# Side-chain changes in an antibody against ThiS

A glycine at the very end of the chain, the last of three in a row, marks this site on the bacterial thiamine biosynthesis protein ThiS. A tail like this has no side chains to grip and offers only its backbone.

Target sequence: MKIRVNGAEETVASGITVGAYLAARDVDPAHVVVELNGEILSADAREGQVLTDADRMEIVTFVGGG

Starting antibody Fv: VH: QVQLQESGPGLVKPSETLSLTCTVSGGSVTAQYLSWGWIRQPPGKGLEWIGSIIAPDQTFYNPSLKSRVTISVDTSKNQFSLKMNSMTAADTAVYYCARGVLDKVETPPPKFAVYLDYWGQGTLVTVSS VL: QSALTQPPSVSGAPGQRVAISCTGSSADVGGNIIAHWYQQLPRTAPKLLIYGNDKRASGVPDRFSGSQSGTSASLVITGLQPEDEADYFCQSIKGNRPHLVFGTGTKVTVL

Modelled complex:
């Protein structure tokens, strides 16, 4: 299935959860905020949130400067 | 208008646990793109960030304090709380609660800066026998 | 510890201009700092003055302004008033995680 992550299209396995997506890309979940379809996804919801076709996800880090 | 008010004991014995609550009025602790934080200031000294929570459950802690700090939200009471274990005299300070704004910096990928736009009045916590 | 260095004090007469620096390391704040500024009047809570380097919070007079250059940010007070006598703190994020850090603080004295 196809989703958008940080503005880029990706093909991912059907049934993948947000938590599994982060783990597969070595994203430290303690250091990011996840937006799914325009809303912040709670940390405890990540492992149960199944991604569906055409989902839009942003994995947002923090910054003190550029 | 958003207002924050700290409540809890002003005196804590050494080795005991500090428990503080911040009551939020004029806004919701579950509002998007906000965080809820605790900051302390020893008398006559600077500000130290303790930690923050994005409701309901995403917490971030100062690494120097992480082992003994827990921050939580009670959405039914529109409150957030601080627990800090193993208090010592060095933890004597004014404790503030504050609202953080997750300010999106439009870069690819986007990132958040964070600033604290509303603060409580502060509550002095003294650690003494 | 603080990742952001400020002068311990600055002073000026009423009507003068004072400036307060806030300097981070490039390892902590990158090449262009994003700083926020707070005023703390005696025995009160801090109050947001400036966010995002140069944006004034609601109700803050335009004699307060902010800027940045590289890893350093600056708060400027023009037309200094007696009520501006306070401690001023900058704040940023250390690294790429949600770790808020405050500057060491600057006491402004009005002569």
């Amino acid at each position: 299935m196809k989703i958008r992550v940080n503005g880029a299209e990706e093909t991912v396995a059907s049934g993948i959860t947000v938590g599994a997506y982060l783990a597969a890309r070595d994203v430290d979940p303690a250091h990011v905020v996840v937006e799914l379809n325009g809303e912040i996804l709670s940390a405890d919801a990540r492992e149960g949130q199944v991604l569906t076709d055409a989902d839009r996800m942003e994995i947002v880090t923090f910054v003190g400067g550029g | 208008q958003v207002q924050l008010q700290e409540s809890g004991p002003g005196l804590v014995k050494p080795s005991e646990t500090l428990s503080l609550t911040c009551t939020v009025s004029g806004g919701s602790v579950t509002a998007q793109y906000l965080s809820w934080g605790w900051i302390r200031q020893p008398p006559g000294k600077g500000l130290e960030w303790i930690g923050s929570i994005i409701a309901p459950d995403q917490t971030f802690y100062n690494p120097s304090l992480k082992s003994r700090v827990t921050i939580s939200v009670d959405t039914s009471k529109n409150q957030f709380s601080l627990k800090m274990n193993s208090m010592t005299a060095a933890d004597t300070a004014v404790y503030y609660c504050a609202r953080g704004v997750l300010d999106k910096v439009e870069t690819p990928p986007p990132k958040f800066a964070v600033y604290l736009d509303y603060w409580g009045q502060g509550t002095l916590v003294t650690v003494s026998s | 510890q603080s990742a952001l260095t400020q002068p311990p004090s600055v002073s000026g007469a009423p009507g003068q201009r004072v400036a307060i620096s806030c300097t981070g390391s490039s390892a902590d704040v990158g090449g262009n700092i994003i700083a926020h500024w707070y005023q703390q009047l005696p025995r009160t809570a801090p109050k947001l003055l400036i966010y995002g380097n140069d944006k004034r919070a609601s109700g803050v007079p335009d004699r307060f302004s902010g800027s940045q250059s590289g890893t350093s940010a600056s708060l400027v007070i023009t037309g200094l008033q007696p009520e501006d006598e306070a401690d001023y703190f900058c704040q940023s994020i250390k690294g790429n995680r949600p770790h808020l850090v405050f500057g060491t603080g600057t006491k402004v004295t009005v002569l």

All structures and binding effects described here are predicted by computation, and none is measured. Antibody residues are labelled VH or VL and numbered sequentially along each chain, while unlabelled residues belong to the target. Each mutant is built on the best design so far, called the reference, and compared with it.

At the outset, VL lies along the tail, Gly64 to Gly66. VH CDR-H3 meets Val60 to Val63 and the acidic Glu35 and Glu58, while CDR-H1 and CDR-H2 reach Ile40 to Asp44.

1. In the presence of VH Y33I, VH I54N and VL R97V, predicted binding is greatly diminished. In the reference, VH Tyr33 hydrogen-bonds to Glu35 and rests on Ile40, VH Ile54 grazes Val33, and VL Arg97 lies against His31. The mutant yields no reliable bound arrangement. Isoleucine cannot replace the tyrosine's hydrogen bond, but any of the three mutations could be responsible.

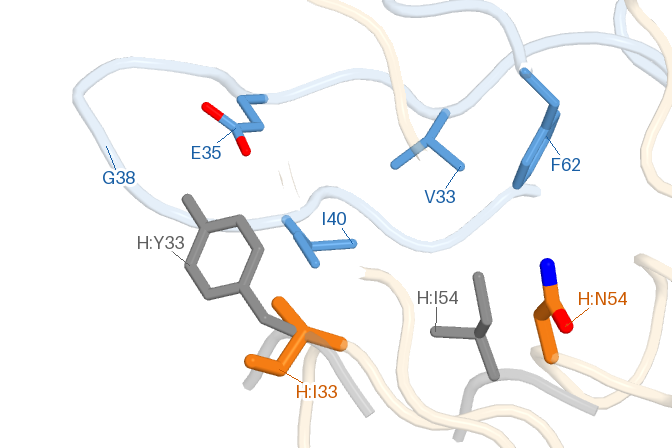
VH Y33I and I54N near target Val33, Glu35 and Ile40, with old side chains gray, new ones orange and target residues blue. Each close-up shows one of several predicted models, with close polar atoms joined by dashes; some don't hold up in repeat predictions, and the text doesn't count them.

2. The predicted effect of VH F112M is that binding gets neither stronger nor weaker. Methionine at this CDR-H3 position loses touch with Val33 but still covers Val60 and Phe62, and the backbone hydrogen bonds to Thr61 and Val63 persist. A flexible hydrophobic side chain seems an adequate substitute for the ring. The reference keeps phenylalanine.

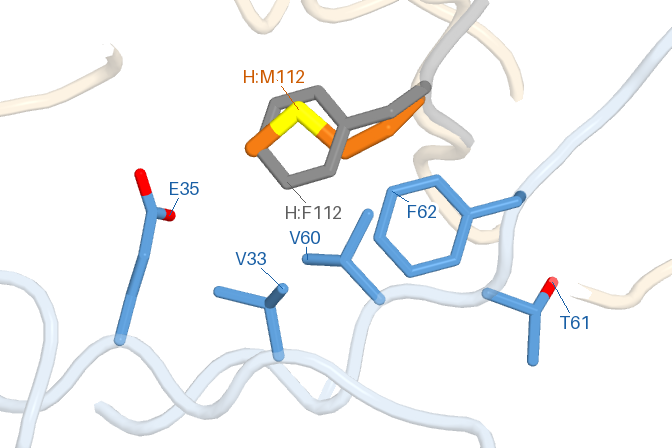
VH F112M with target Val33, Val60 and Phe62.

3. Together, VH D57N, VL N32S and VL I93L likely leave complex formation unaffected in the model. VH Asp57 bonds to the backbone of Ala43 and Asp44, but sits close to the latter's negative charge. Asparagine removes that repulsion and bonds to Asp44 while giving up Ala43, possibly an even trade. VL Ser32 keeps the backbone bond to Gly66, and VL Leu93 still touches Phe62 and Val63. None is kept.

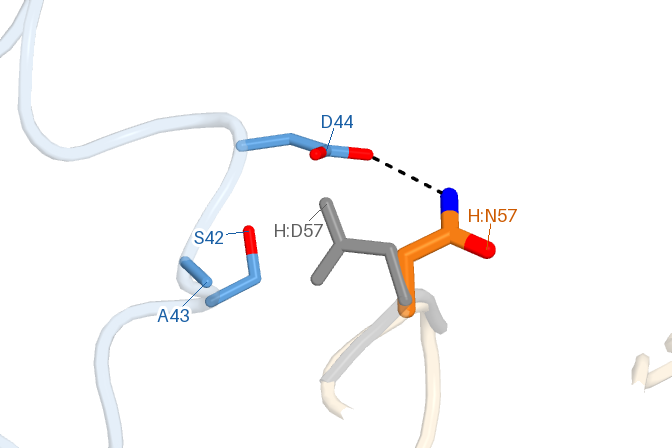
VH D57N beside target Ser42, Ala43 and Asp44.

4. With VH A113S, computed binding appears unaffected. Both alanine and serine only brush Val63, and the added hydroxyl finds no partner on the target. The reference stands.

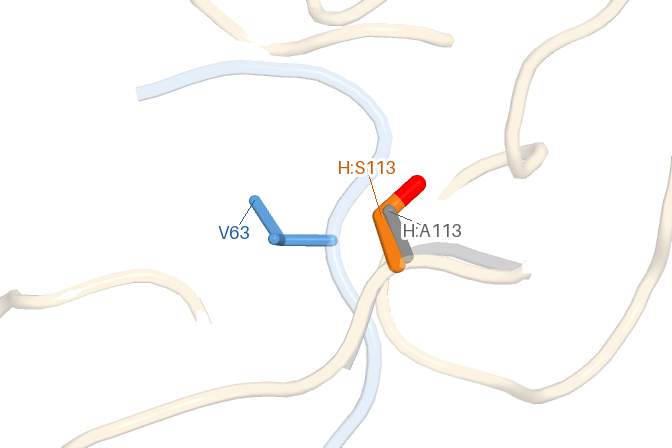
VH A113S near target Val63.

5. The expected effect of VH Y33F, F60V and L102D is that binding gets much weaker. The model no longer places the antibody with confidence. The mutations remove the hydroxyl that bonds to Glu35, shrink a ring resting on Phe62, and put a charge where leucine skirted the hydrophobic Ile40 and Phe62. Each is a plausible cost, and their shares cannot be separated.

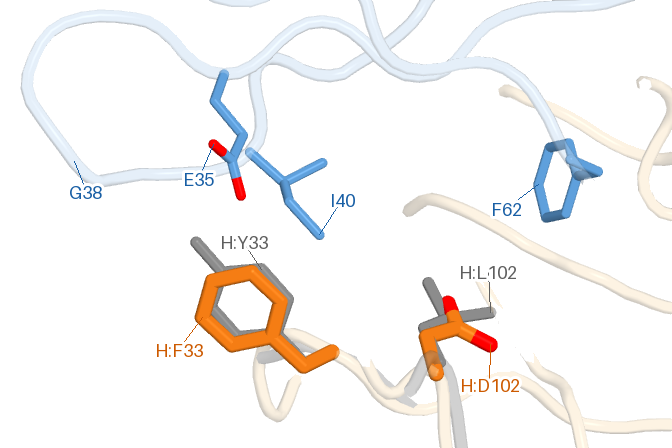
VH Y33F and L102D, laid onto the reference pose, with target Glu35, Ile40 and Phe62.

6. The combination of VH Y33R, P56G and P110D is predicted to favor complex formation. VH Arg33 turns the hydrogen bond with Glu35 into a salt bridge, a good chemical match for this acidic patch. VH Gly56 lets go of Ser42, which VH Ala55 and Asp57 take up. VH Asp110 reaches Asn6 and bonds to Thr61 through its backbone, though it brings a like charge near Glu58. The salt bridge is an appealing explanation, but is not tested alone. This mutant becomes the reference.

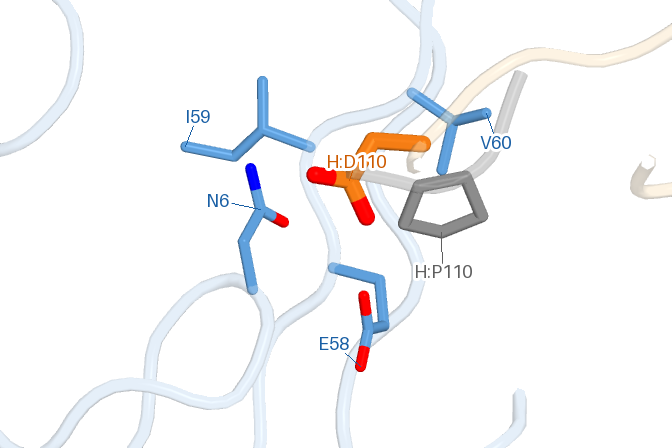
VH P110D with target Asn6, Glu58 and Val60.

7. In the presence of VL S92M, predicted binding is essentially unchanged. The CDR-L3 serine hydrogen-bonds to the backbone of Gly65 in this reference, whereas methionine simply leans on that glycine. The new packing may offset the lost bond. Serine stays.

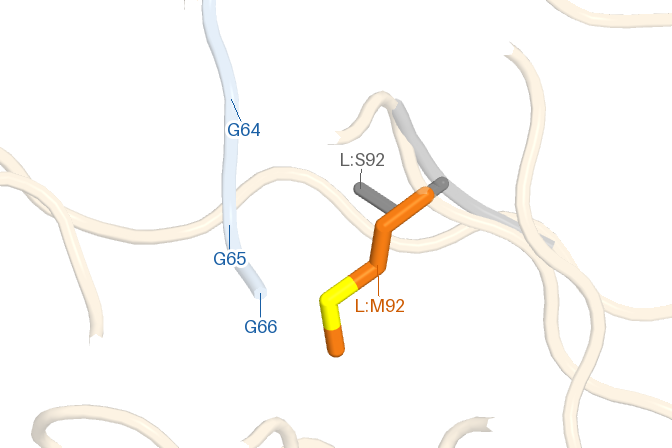
VL S92M beside target Gly64, Gly65 and Gly66.

8. The modelled effect of VH S35Y, VH D110P and VL I34L is that binding gets stronger. Restoring VH Pro110 sacrifices the backbone bond to Thr61 but removes the negative charge near Glu58, and VH Pro109 regains Asn6. VL Leu34 settles on Val63 and Gly64 and bonds to the Gly64 backbone, where isoleucine had only been skimming. VH Tyr35, like the serine before it, makes no stable target contact. Charge relief and closer packing could both contribute, and all three mutations carry forward.

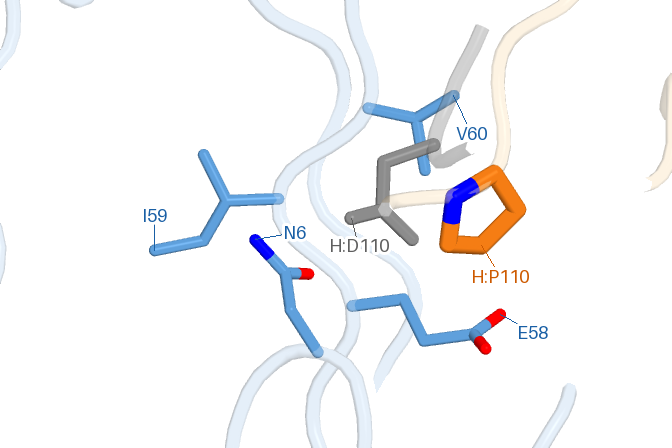
VH D110P with target Asn6, Glu58 and Val60.

9. VL P98M likely favors complex formation, according to the prediction. Proline and methionine both touch Phe62, so the residue's own contacts do not explain the gain. Elsewhere, VH Phe60 now meets Phe62, and VH Asp57 and Gln58 close on Asp44 and Ala43, while some other contacts lapse. The longer, more flexible side chain may let the loops settle better around the target's ring. This mutant is the new reference.

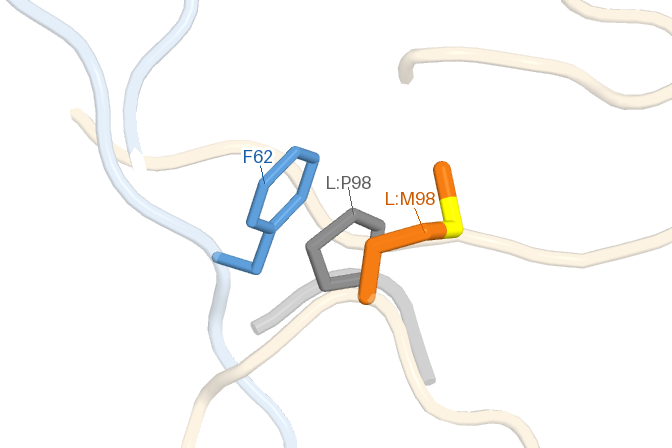
VL P98M against target Phe62.

10. With VH Q32L, VL V29H and VL S92Q, computed binding appears sharply diminished. VH Gln32 lies on Glu39 and bonds to the Ile40 backbone, which a leucine side chain cannot do. VL Gln92 loses the serine's bond to the Gly64 backbone, and VL His29 stays as peripheral as valine. Since methionine was tolerated at VL 92 in an earlier reference, losing the serine may not be the whole explanation.

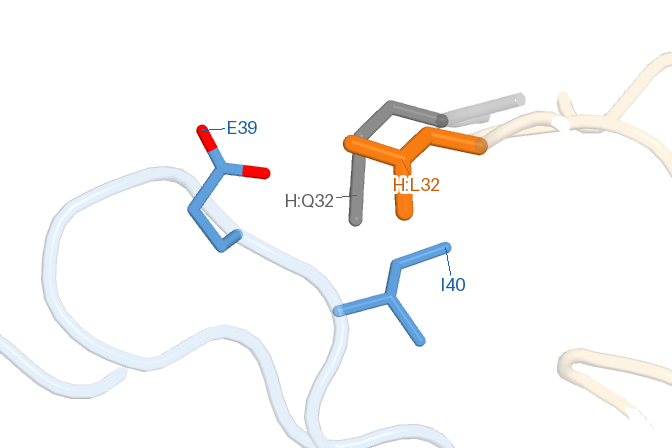
VH Q32L near target Glu39 and Ile40.

11. The predicted effect of VL L34I is that binding stays about the same. Isoleucine now packs against Val63 and Gly64 and keeps the backbone bond, just as leucine does. This suggests that the gain in mutant 8 owed more to its VH mutations than to leucine itself. The reference retains VL Leu34.

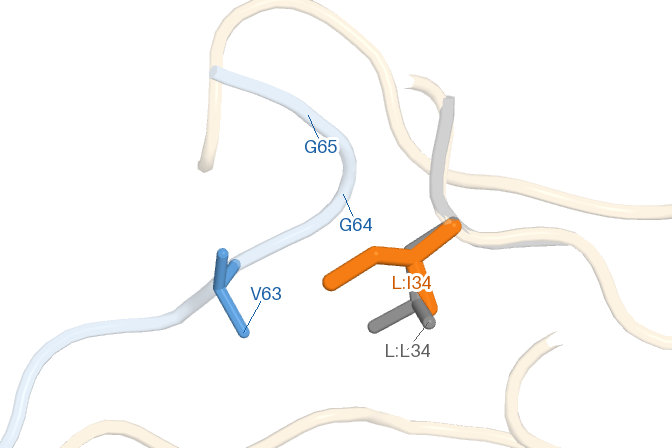
VL L34I with target Val63, Gly64 and Gly65.

12. VH A55N is expected to disfavor complex formation. Alanine touches Ser42, and asparagine adds both packing on Ile40 and a hydrogen bond to its backbone. However, VH Ile54 leaves Phe62, VL Asn96 loses its bond to Gly64, and VH Glu106 comes near the like-charged Glu58. The larger side chain may gain local contacts at the expense of the wider fit, so alanine stays.

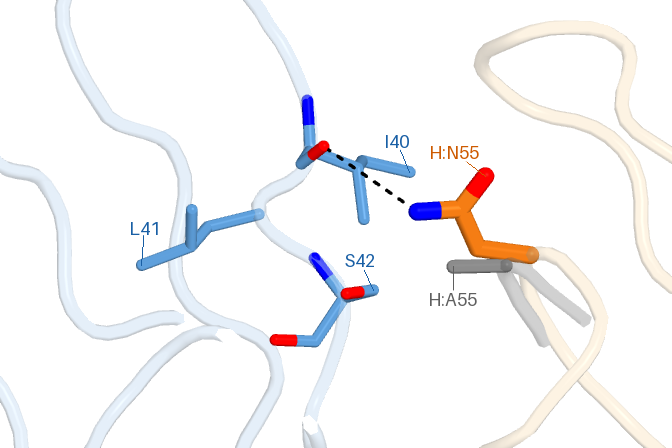
VH A55N beside target Ile40, Leu41 and Ser42.

13. In the presence of VL R97T, predicted binding falls steeply. The arginine both lies against His31 and hydrogen-bonds to it, whereas threonine loses His31 and merely grazes Phe62. VH Gln58 also loses its hold on Pro29 and Ala43. This single mutation suggests that arginine's length and hydrogen-bonding tip secure this edge of the site, and the loss of that arginine may also have hurt mutant 1.

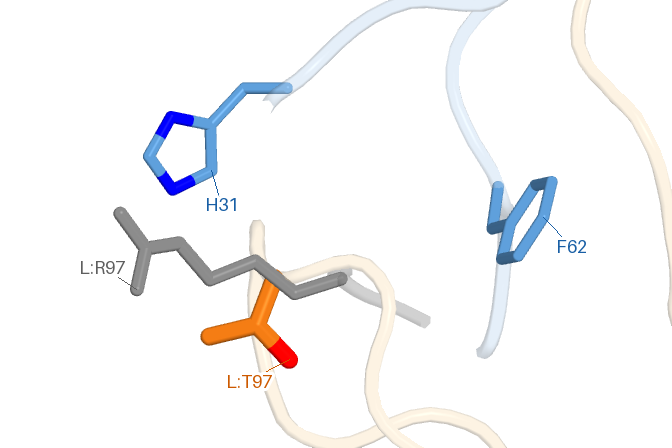
VL R97T with target His31 and Phe62.

14. The computed effect of VH F112I, VL I33M and VL L34G is that binding gets far weaker. VH Ile112 retains the phenylalanine's partners. VL Met33 loses an already faint contact with the tail, and VL Gly34 gives up the packing on Val63 and Gly64 along with the backbone bond. The missing side chain at VL 34 is the leading suspect, although it is not isolated.

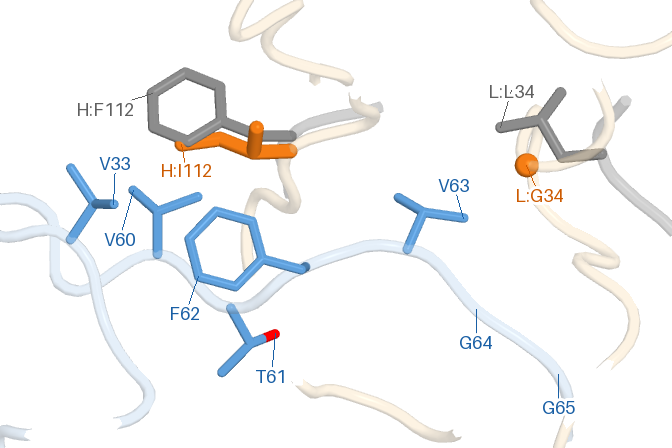
VH F112I and VL L34G along target Val60 to Gly65.

15. Together, VH I54V, D57I and K104N are predicted to strongly disfavor complex formation. No dependable pose emerges. In the reference, VH Ile54 touches Phe62, VH Asp57 bonds to the backbone at the Ala43–Asp44 helix, and VH Lys104 forms salt bridges with Glu35 and Glu58. Neutral asparagine cannot make those bridges, nor isoleucine the aspartate's bonds, so several losses may add up.

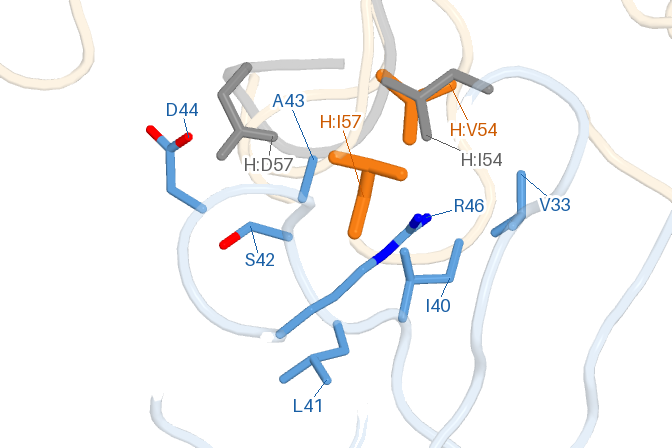
VH D57I and I54V, laid onto the reference pose, with target Val33, Ser42, Ala43 and Asp44.

16. With VH I54L, A55L and A113S, modelled binding appears greatly diminished. VH Leu54 trades Phe62 for Val33 and Ile40, VH Leu55 spreads onto Ile40, and VH Ser113 drifts off Val63. The whole pose shifts, and VH Gln58 loses Pro29 and Ala43. A113S was neutral alone in an earlier reference, which points toward the CDR-H2 pair and perhaps again to excess bulk at VH 55.

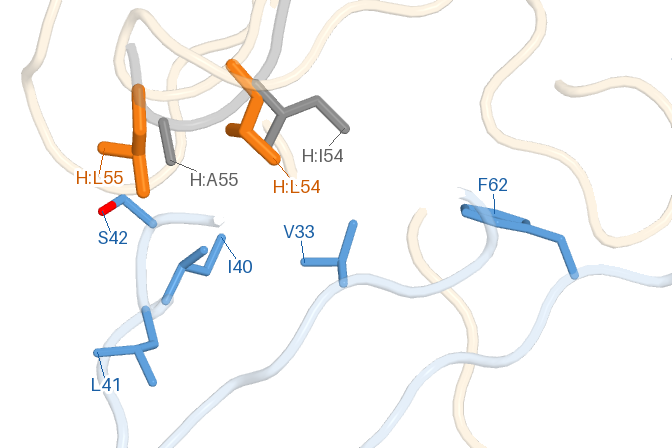
VH A55L and I54L near target Val33, Ile40, Ser42 and Phe62.

17. The expected effect of VH A55L, VH K111W and VL M98W is that binding gets weaker. VH Leu55 again extends to Ile40, and VH Trp111 makes only glancing contacts where lysine rested on Val63. VL Trp98 moves from Phe62 to Val33 and Val60, while VH Ile54 and Phe60 also leave Phe62. The added bulk seems to disturb the cluster around that ring, though no single mutation can be blamed.

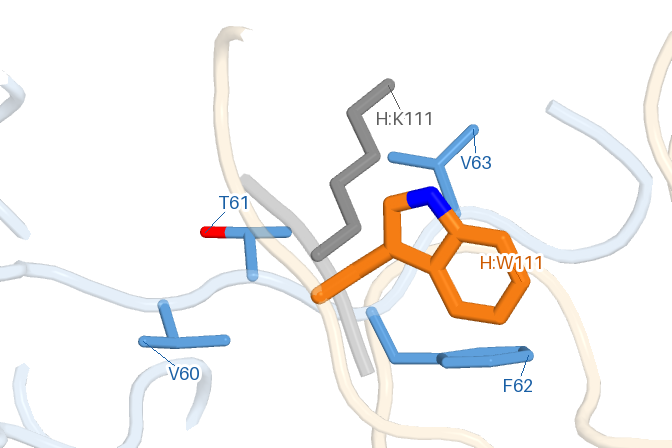
VH K111W with target Val60, Phe62 and Val63.

18. The set VL N32G, L34Y and R97P is predicted to heavily disfavor complex formation. VL Gly32 loses the backbone bond to Gly66. VL Tyr34 still touches Val63 and Gly64 but loses its backbone bond, and VL Ser92 also releases Gly64. VL Pro97 touches His31 without hydrogen-bonding to it. Losing the arginine fits mutant 13, and a looser tail may add to the cost.

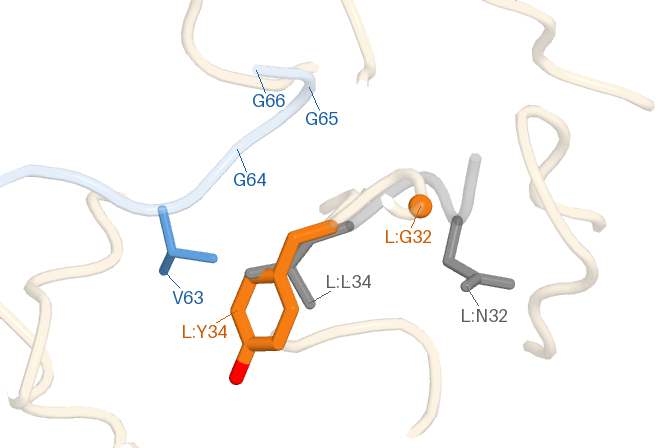
VL L34Y and N32G along target Val63 to Gly66.

The best design overall is mutant 9, which carries VH Y33R, S35Y and P56G with VL I34L and P98M. Its predicted binding is far better than that of the starting antibody, and its interface is modelled with confidence.

Final antibody Fv: VH: QVQLQESGPGLVKPSETLSLTCTVSGGSVTAQRLYWGWIRQPPGKGLEWIGSIIAGDQTFYNPSLKSRVTISVDTSKNQFSLKMNSMTAADTAVYYCARGVLDKVETPPPKFAVYLDYWGQGTLVTVSS VL: QSALTQPPSVSGAPGQRVAISCTGSSADVGGNILAHWYQQLPRTAPKLLIYGNDKRASGVPDRFSGSQSGTSASLVITGLQPEDEADYFCQSIKGNRMHLVFGTGTKVTVL

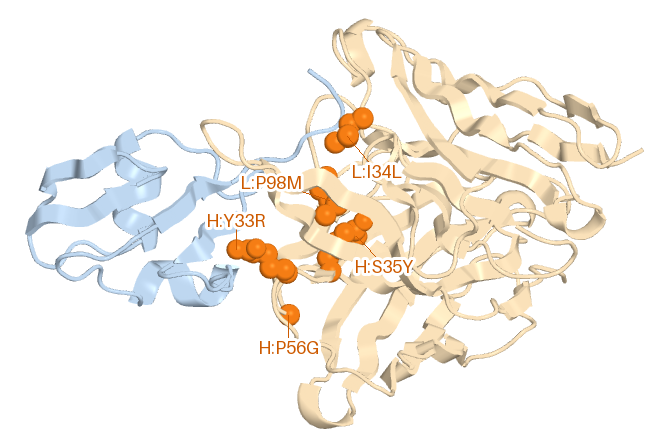
The final complex, with the target pale blue, the antibody pale orange and side chains that differ from the start as orange spheres.

Against this target, the predictions favor a hydrophobic cluster around Phe62, supplied by VH Ile54, Phe60, Phe112 and Val114 with VL Ile93 and Met98. Methionine improves on proline at VL 98 and is tolerated at VH 112. The acidic Glu35 and Glu58 appear to suit positive partners, VH Arg33 and Lys104, although that evidence comes from combined mutations.

The glycine tail is held largely by hydrogen bonds to its backbone, from VL Asn32, Leu34, Ser92 and Asn96, with leucine or isoleucine serving equally at VL 34. At the edges, the predictions favor the long, hydrogen-bonding VL Arg97 against His31, a small residue at VH 55, and polar side chains at VH 32, 57 and 58 that can reach the target's backbone.

The changes to avoid are replacing VL Arg97 with a short side chain, enlarging VH Ala55 and, less certainly, stripping the side chain from VL 34, placing negative charge near Glu58 or crowding Phe62.